The target was a FeoC-like transcriptional regulator from Pseudomonadota.

Target sequence: MILSRLSDTLRQQRRASLDDLATALQAAPEALEAMLATLERKGRVRRLPAGSSCGKSCCACDPKRLQIYEWIEPSGSIS

Starting antibody Fv, numbered sequentially along each chain: VH: QVQLQQSGPELVKPGASVKISCKASGYTFTSHDMSWVKQRPGEGPEWIGRINLRYDEISSTGKFKDKATLTADKSSNTAYIHLSSLTSEDSAVYFCARSEVFVGLDYWGQGTTLTVSS VL: DIQMTQSPASLSASVGEAVTITCRLSENVLDFLAWYQQKQGKSPQLLVYRASSLAEGVPSRFSGSGSGTQFSLKINSLQPEDFGTYYCQHFIIYPFTFGGGTKLEIK

Modelled complex:
């Protein structure tokens, strides 16, 4: 299931850019953005503020692909 | 008017290679991806892959990874598919199609018939 | 790969009737599903994108619905030009697979 794979990947990595997630999951970035919006509404991920360095050689990449998402652990868990 | 004009039909022998072209007009070439689709007679379409023309990223998996190579020449607004080590299983119509994930394959070329015959 | 099952595989109907074609998928694709019409000897043409949005120039007798793993294409008041083969396609993970098709014939 792609949605559970996205969740597991973020849980393991704690933080990832949209571009990193698209590569890891072999998924269209636009589709992942829609899924991340769903997880954000459910309180499972959050977007991190702008100011992350460009981890790729292309700093002219689409800003949405550089957006960092962070996993939010369920209530009662420590990560 | 968006148009995708493909190169003409190909008749080739097994083991050969072929390069099919798709010339785009009527839009900014790098604003969309270009996808390639195979369709054998009497069968449904089969997605081969896409090339992101802005960043030159290729997304092609499964059985086409070693069969097909997707390229583009941005100066001529032309996308290409190179098919190698041809067999009779490669005989089909090959389509290029402009693609965008939120829209799908919104404009298609006329198709290029490839016949691989001994 | 996401498996896509269209039903029915073929369908006969009369002009003026309403028909419904379904597409079932092995995984949730949200609304990232498109429908195409292909007439014999021609390229496919986009009818519906994002499950329910009509492509430019497509008559309002066409409508798409569904989300997740089950989608439908409905044609109200069937016209002679609507006969052909219909395909669904998803756009979530590679490869972007197509359904097996539904052939719509005149009765």
């Amino acid at each position: 299931m792609i949605l559970s794979r996205l969740s597991d990947t973020l849980r393991q990595q704690r933080r990832a850019s949209l571009d990193d997630l698209a590569t890891a999951l072999q998924a269209a970035p636009e589709a992942l953005e829609a899924m991340l919006a769903t997880l954000e509404r459910k309180g499972r991920v959050r977007r991190l503020p702008a100011g992350s360095s460009c981890g790729k050689s292309c700093c002219a990449c689409d800003p949405k692909r550089l957006q960092i998402y962070e996993w939010i652990e369920p209530s009662g868990s420590i990560s | 008017q968006v148009q995708l004009q493909q190169s003409g039909p190909e008749l080739v022998k097994p083991g050969a290679s072929v390069k099919i072209s798709c010339k785009a007009s009527g839009y900014t070439f790098t604003s969309h991806d270009m996808s390639w689709v195979k369709q054998r007679p009497g069968e449904g379409p089969e997605w081969i892959g896409r090339i992101n023309l802005r960043y030159d990223e290729i997304s092609s998996t499964g059985k086409f990874k070693d069969k097909a190579t997707l390229t583009a020449d941005k100066s001529s607004n032309t996308a290409y598919i190179h098919l190698s080590s041809l067999t009779s299983e490669d005989s089909a119509v090959y389509f290029c199609a402009r693609s965008e994930v939120f829209v799908g394959l919104d404009y298609w070329g006329q198709g290029t018939t490839l016949t691989v015959s001994s | 790969d996401i498996q896509m099952t269209q039903s029915p595989a073929s369908l006969s109907a009369s002009v003026g009737e309403a028909v419904t074609i379904t597409c079932r998928l092995s995984e949730n694709v949200l609304d990232f599903l498109a429908w195409y019409q292909q007439k014999q000897g021609k390229s496919p043409q986009l009818l519906v994108y994002r499950a329910s949005s009509l492509a430019e120039g497509v008559p309002s007798r066409f409508s798409g619905s569904g989300s997740g793993t089950q989608f439908s294409l409905k044609i109200n008041s069937l016209q002679p030009e609507d006969f052909g083969t219909y395909y669904c396609q998803h756009f979530i993970i590679y490869p972007f697979t197509f359904g097996g098709g539904t052939k719509l014939e005149i009765k």

Every structure and binding effect described here was predicted by computer, and none was measured.

The first design carried light-chain Y94F and scored below the starting antibody. In CDR-L3, Y94 had lain against target Q26 and A27, with a hydrogen bond between its backbone and that of Q26. Phenylalanine lacks only the hydroxyl, yet the complex could no longer be placed reliably. The original contacts did not explain this sensitivity, and the tyrosine stayed.

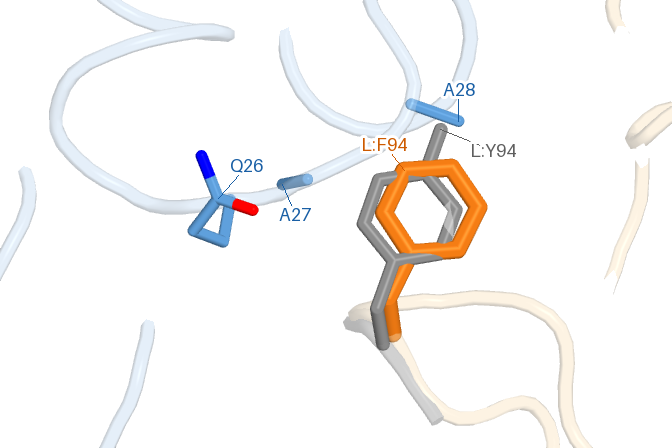
Light-chain Y94F is shown near target Q26, A27 and A28, with the old side chain in gray, the new one in orange and the target in blue. These views use one predicted model apiece and draw its polar contacts as dashes; the text counts only contacts that most of the models share.

Heavy-chain F102R, in CDR-H3, scored above the starting antibody. The phenylalanine had rested against target E30. Arginine kept that contact and added a salt bridge to target E33, which probably outweighed its approach to the like-charged target K64. This became the best design so far.

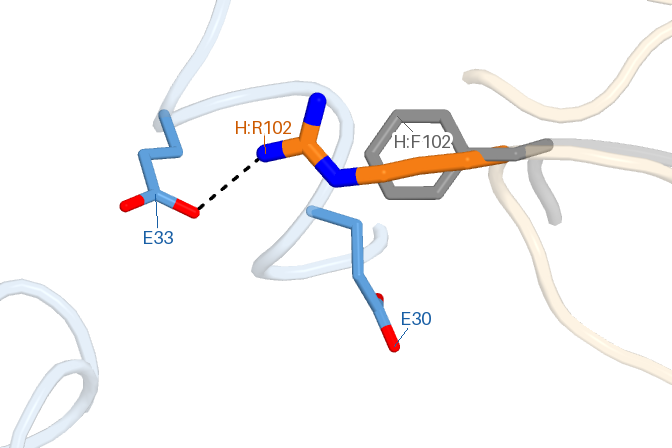
Heavy-chain F102R is shown with target E30 and E33.

Combining heavy-chain V101R with light-chain F91Y+Y94Q gave a design that scored far below the best design so far. Heavy-chain R101 formed a salt bridge with target E33 but gave up the valine's packing on A28 and E30. Light-chain Q94 kept the backbone hydrogen bond without the ring's packing, while position 91 only grazed the target before and after. The new charge pair apparently could not make up for the lost packing, though no single substitution could be blamed.

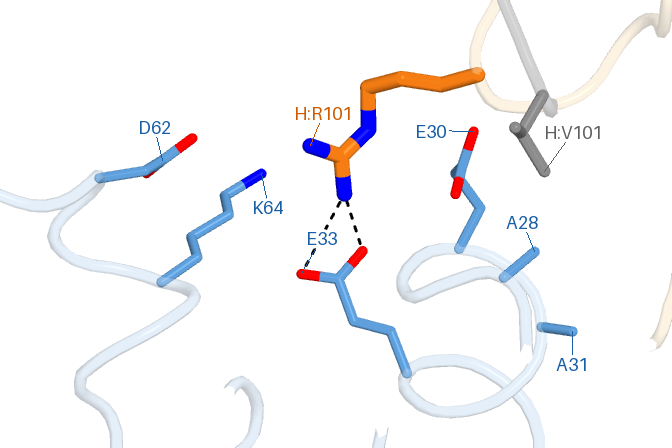
Heavy-chain V101R is shown with target A28, E30, A31, E33, D62 and K64.

With heavy-chain S99Y, the design scored above the best design so far and replaced it. The small CDR-H3 serine had made no lasting contact, whereas tyrosine reached target E30, packing against it and forming a hydrogen bond. A ring tipped with a hydroxyl suits glutamate, which offers both a short hydrocarbon stem and a carboxylate. That pairing seemed to compensate for heavy-chain V101 leaving target A28 and R102 losing its salt bridge to E33.

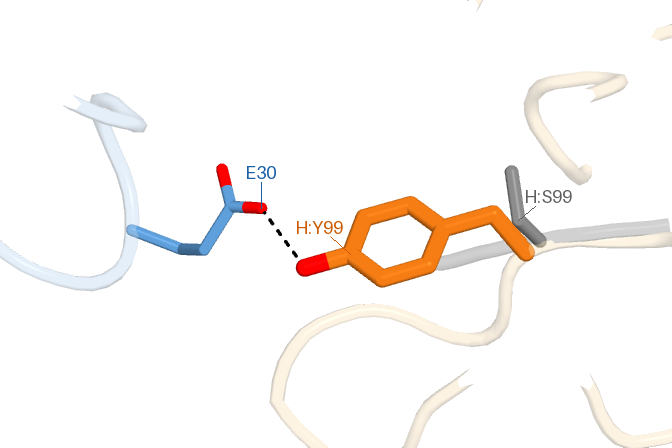
Heavy-chain S99Y is shown with target E30.

Heavy-chain R50Q+Y99W with light-chain E27P scored far below the best design so far. Target E30 had been held by a salt bridge from heavy-chain R50 and the hydrogen bond from Y99. Light-chain E27, in CDR-L1, had touched target M1 and hydrogen-bonded to the backbone of I2. With all of these side chains replaced, no dependable binding pose emerged, and their separate effects could not be resolved.

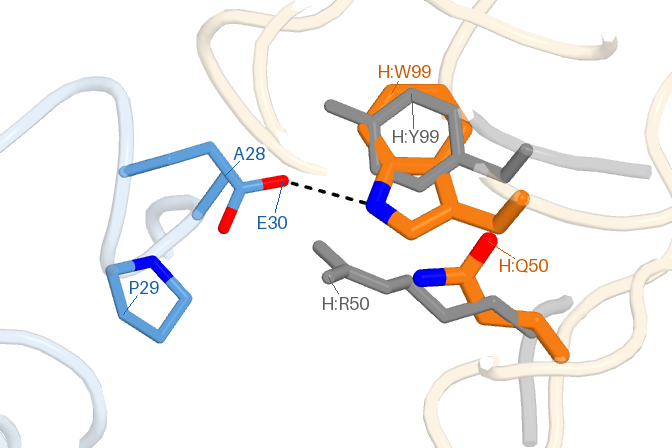
Heavy-chain Y99W and R50Q are shown with target A28, P29 and E30.

The next design, heavy-chain E57L+Y99E with light-chain F32L, scored far below the best design so far. Heavy-chain L57 exchanged a salt bridge with target R65 for simple packing, and E99 put a negative charge beside target E30 in place of a hydrogen bond. Light-chain L32 still reached target A31 but not A34, and light-chain I92 also drew away from A31. Repulsion and thinner packing were both plausible causes.

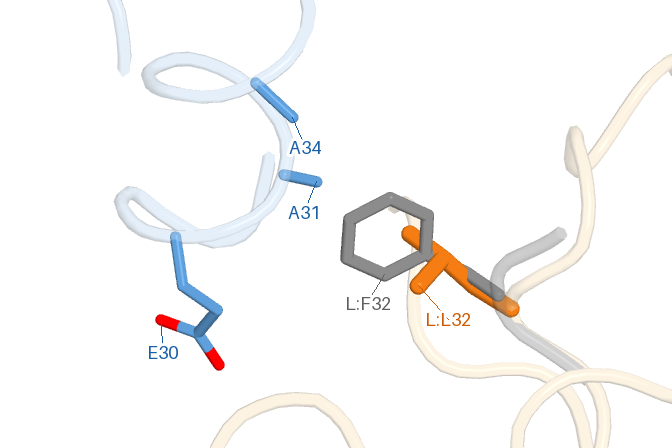
Light-chain F32L is shown with target E30, A31 and A34.

Light-chain Y94L on its own scored far below the best design so far. Leucine preserved the backbone hydrogen bond to target Q26 but lost the tyrosine's packing across Q26, A27 and A28. Contacts shifted elsewhere too: heavy-chain R50 parted from target E30, and heavy-chain Y55 moved from A60 toward R65. The broad tyrosine side chain may have helped seat the whole antibody in a way that a branched aliphatic one could not.

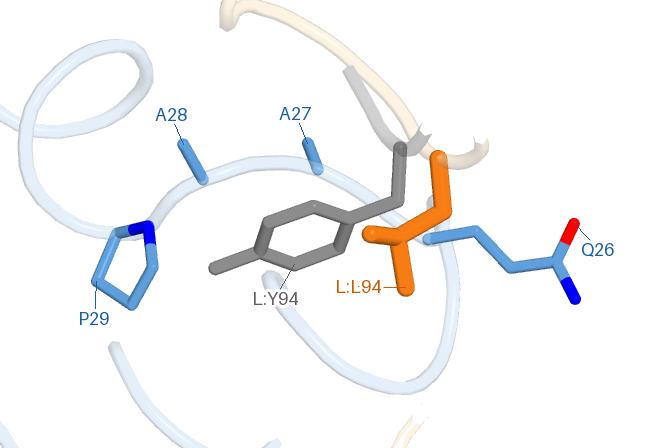
Light-chain Y94L is shown with target Q26, A27, A28 and P29.

When heavy-chain Y99L was joined to light-chain I92S+Y94L, the design scored far below the best design so far. Leucine at heavy-chain 99 could not hydrogen-bond to target E30, and serine offered little of the nonpolar surface that light-chain I92 had laid on target A31 and M35. The modelled pose was uncertain. Since Y94L had been costly alone, little could be concluded about its companions.

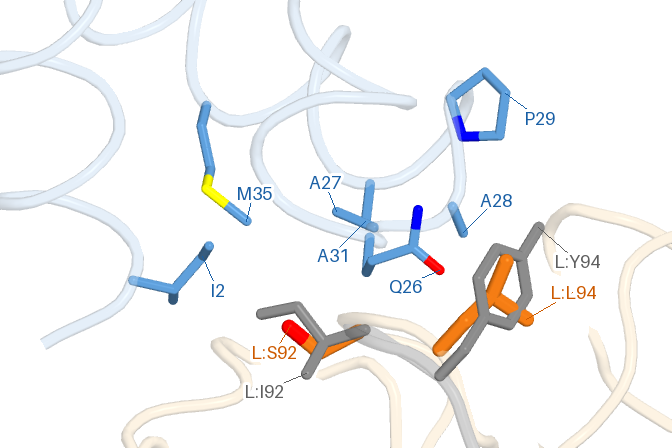
Light-chain I92S+Y94L, laid onto the earlier design's pose, is shown with target I2, Q26 to P29, A31 and M35.

Light-chain E27K+F91G+I93L scored far below the best design so far. It reversed the charge of a residue beside the target's N-terminus, removed a ring at the fringe of the interface, and reshaped the side chain that had fitted against target I2 and A27. Glycine may also have loosened CDR-L3, but without a trustworthy pose the cause remained open.

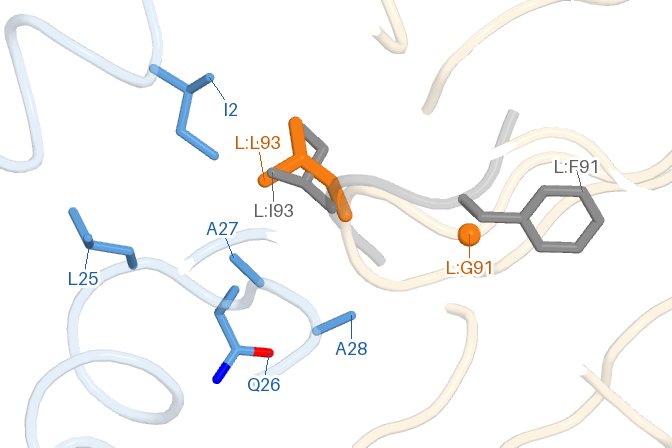
Light-chain I93L and F91G are shown with target I2 and L25 to A28.

Heavy-chain L53P+E57Y+V101P scored above the best design so far and was carried forward. In CDR-H2, Y57 traded the salt bridge with target R65 for packing on D62 and R65 and a hydrogen bond to the D62 backbone. Position 53 remained out of steady contact, and P101 met target E30 as valine had. Light-chain F32 and I92 lost their contacts with target A34 and A31, respectively. The tyrosine made the most visible difference, but the prolines might have stiffened their loops, so the gain belonged to the set.

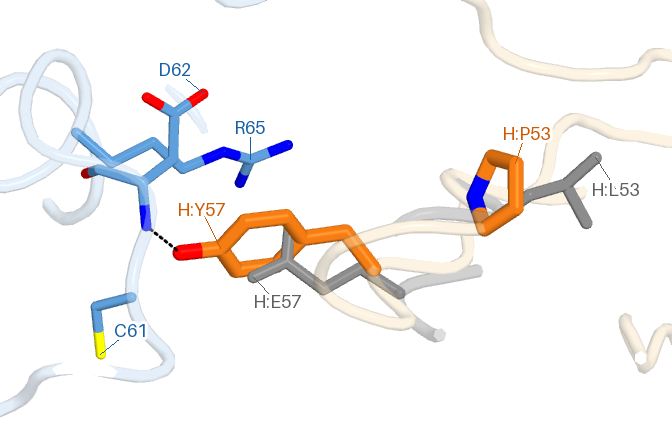
Heavy-chain E57Y and L53P are shown with target C61, D62 and R65.

A design with light-chain Y94K scored below the best design so far. Lysine retained the backbone hydrogen bond, packed on target Q26 and even added a hydrogen bond to it, but no longer covered A27 and A28. The extra polar contact seemed a poor exchange for a ring lying over those small nonpolar residues.

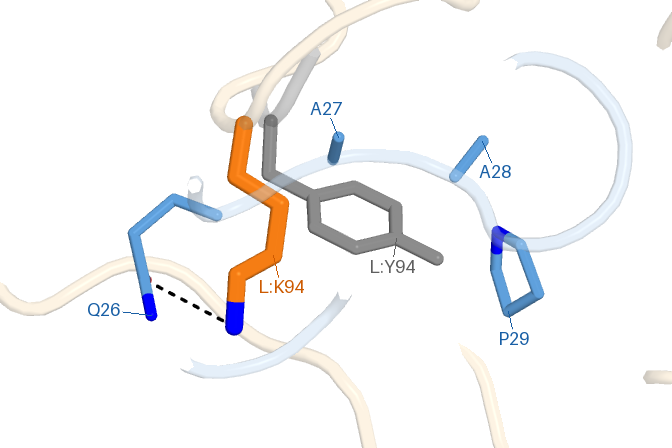
Light-chain Y94K is shown with target Q26, A27, A28 and P29.

Heavy-chain Y55F+Y57S together with light-chain Y94R scored far below the best design so far. Heavy-chain F55 held target A60 but not C61 or D62, and S57 fell out of steady contact. Light-chain R94 stayed on target Q26 while leaving A27 and A28. Heavy-chain R50 lost target E30, although R102 regained E33 and light-chain F32 picked up E30 and A34. Reduced coverage of both target loops probably outweighed these gains.

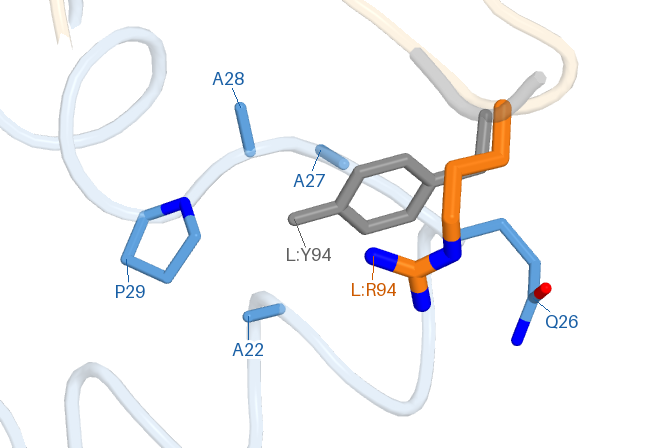
Light-chain Y94R is shown with target A22 and Q26 to P29.

Heavy-chain P101L scored level with the best design so far, which was retained. Leucine packed on target E30 just as proline had, suggesting that the position needed some nonpolar contact more than a rigid backbone.

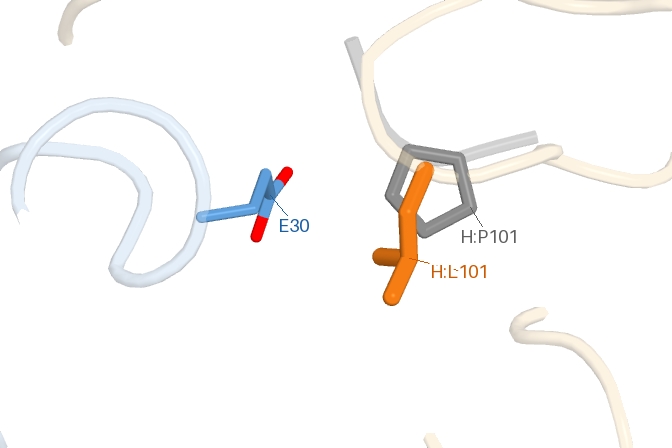
Heavy-chain P101L is shown with target E30.

The design bearing heavy-chain R50K scored about the same as the best design so far and was not adopted. Although still positive, lysine did not maintain the CDR-H2 salt bridge to target E30. Meanwhile heavy-chain Y55 gained a backbone hydrogen bond to target K56, light-chain F32 gained packing on E30 and A34, and light-chain L30 left M35. The salt bridge thus appeared dispensable, or was offset by these shifts.

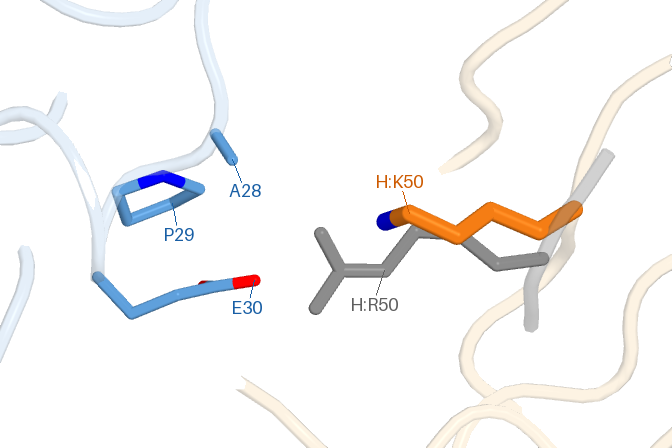
Heavy-chain R50K is shown with target A28, P29 and E30.

Heavy-chain Y57E+Y99R with light-chain Y94F scored below the best design so far. Heavy-chain E57 recovered its salt bridge with target R65 but lay near the like-charged D19. R99 paired with target E30 as R50 let go, and heavy-chain R54 and Y55 found new hydrogen bonds to the target backbone. Light-chain F94 kept Q26 and A27 but not A28. The charge pairs seemed not to replace the tyrosines' contacts, although Y94F, unfavorable by itself earlier, might have accounted for the drop.

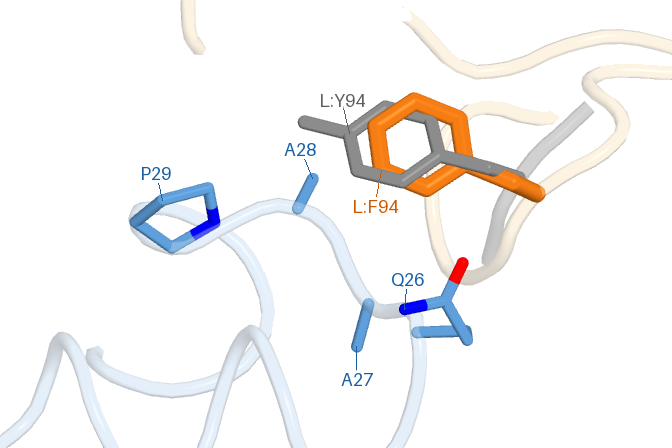
Light-chain Y94F is shown with target Q26, A27, A28 and P29.

Made alone, heavy-chain Y55F scored on a par with the best design so far, so the tyrosine remained. Both rings packed on target A60, C61 and D62, implying that the hydroxyl added little here. The earlier decline with Y55F therefore more likely came from the substitutions accompanying it.

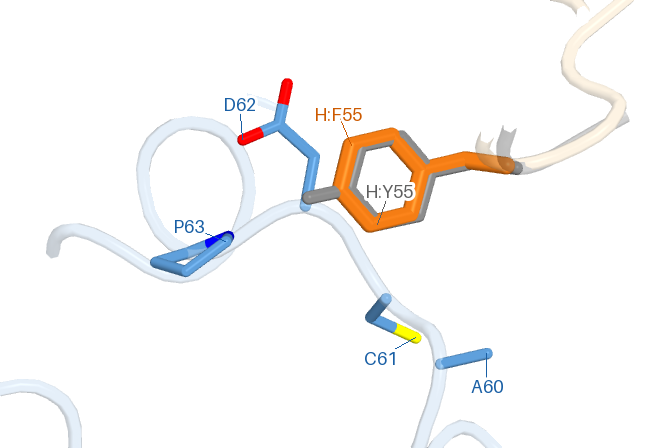
Heavy-chain Y55F is shown with target A60, C61, D62 and P63.

The reversion heavy-chain R102F scored neither clearly above nor below the best design so far, and arginine was kept. Either side chain packed on target E30. Arginine was no longer bridging to E33 in this background, which may explain why its earlier advantage had faded.

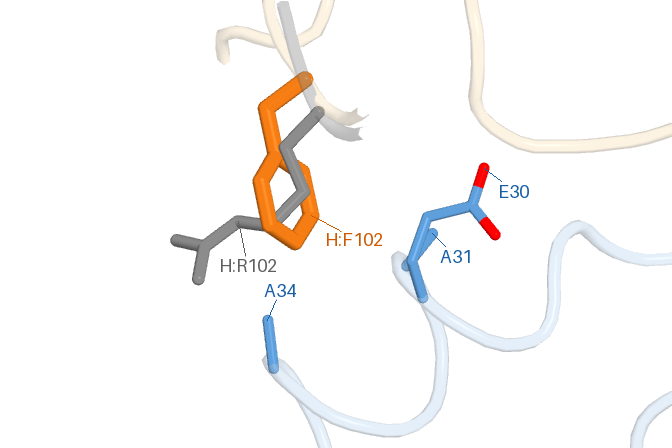
Heavy-chain R102F is shown with target E30, A31 and A34.

The best design overall carried heavy-chain L53P+E57Y+S99Y+V101P+F102R and an unchanged light chain. It scored far above the starting antibody, with a confidently predicted interface.

Final sequence: VH: QVQLQQSGPELVKPGASVKISCKASGYTFTSHDMSWVKQRPGEGPEWIGRINPRYDYISSTGKFKDKATLTADKSSNTAYIHLSSLTSEDSAVYFCARYEPRVGLDYWGQGTTLTVSS VL: DIQMTQSPASLSASVGEAVTITCRLSENVLDFLAWYQQKQGKSPQLLVYRASSLAEGVPSRFSGSGSGTQFSLKINSLQPEDFGTYYCQHFIIYPFTFGGGTKLEIK

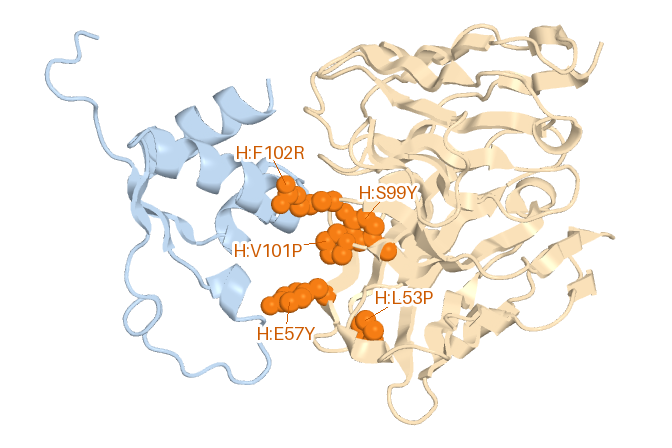
The final complex is shown with the target in pale blue, the antibody in pale orange and the side chains that differ from the start as orange spheres.

The predictions favored an antibody that covered the target loop from Q26 to A28 with CDR-L3. Light-chain 94 called for tyrosine, since phenylalanine, leucine and lysine each scored lower as single substitutions. Light-chain I92 and Y94 hydrogen-bonded to the loop's backbone, while nonpolar L30, F32, I92, I93 and F96 covered target I2, A27, A28, A31 and M35. Light-chain E27 paired with target R5.

Around target E30, the clearest preference was for tyrosine at heavy-chain 99, supplying both packing and a hydrogen bond. Heavy-chain 101 accepted proline or leucine, 102 arginine or phenylalanine, and 50 arginine or lysine. Along the target stretch from A60 to R65, either tyrosine or phenylalanine served at heavy-chain 55, and tyrosine at 57 was favored, though only tested in combination. The modelled results argued against replacing light-chain Y94 and, less directly, against placing an acid beside target E30 or giving up close packing for a salt bridge.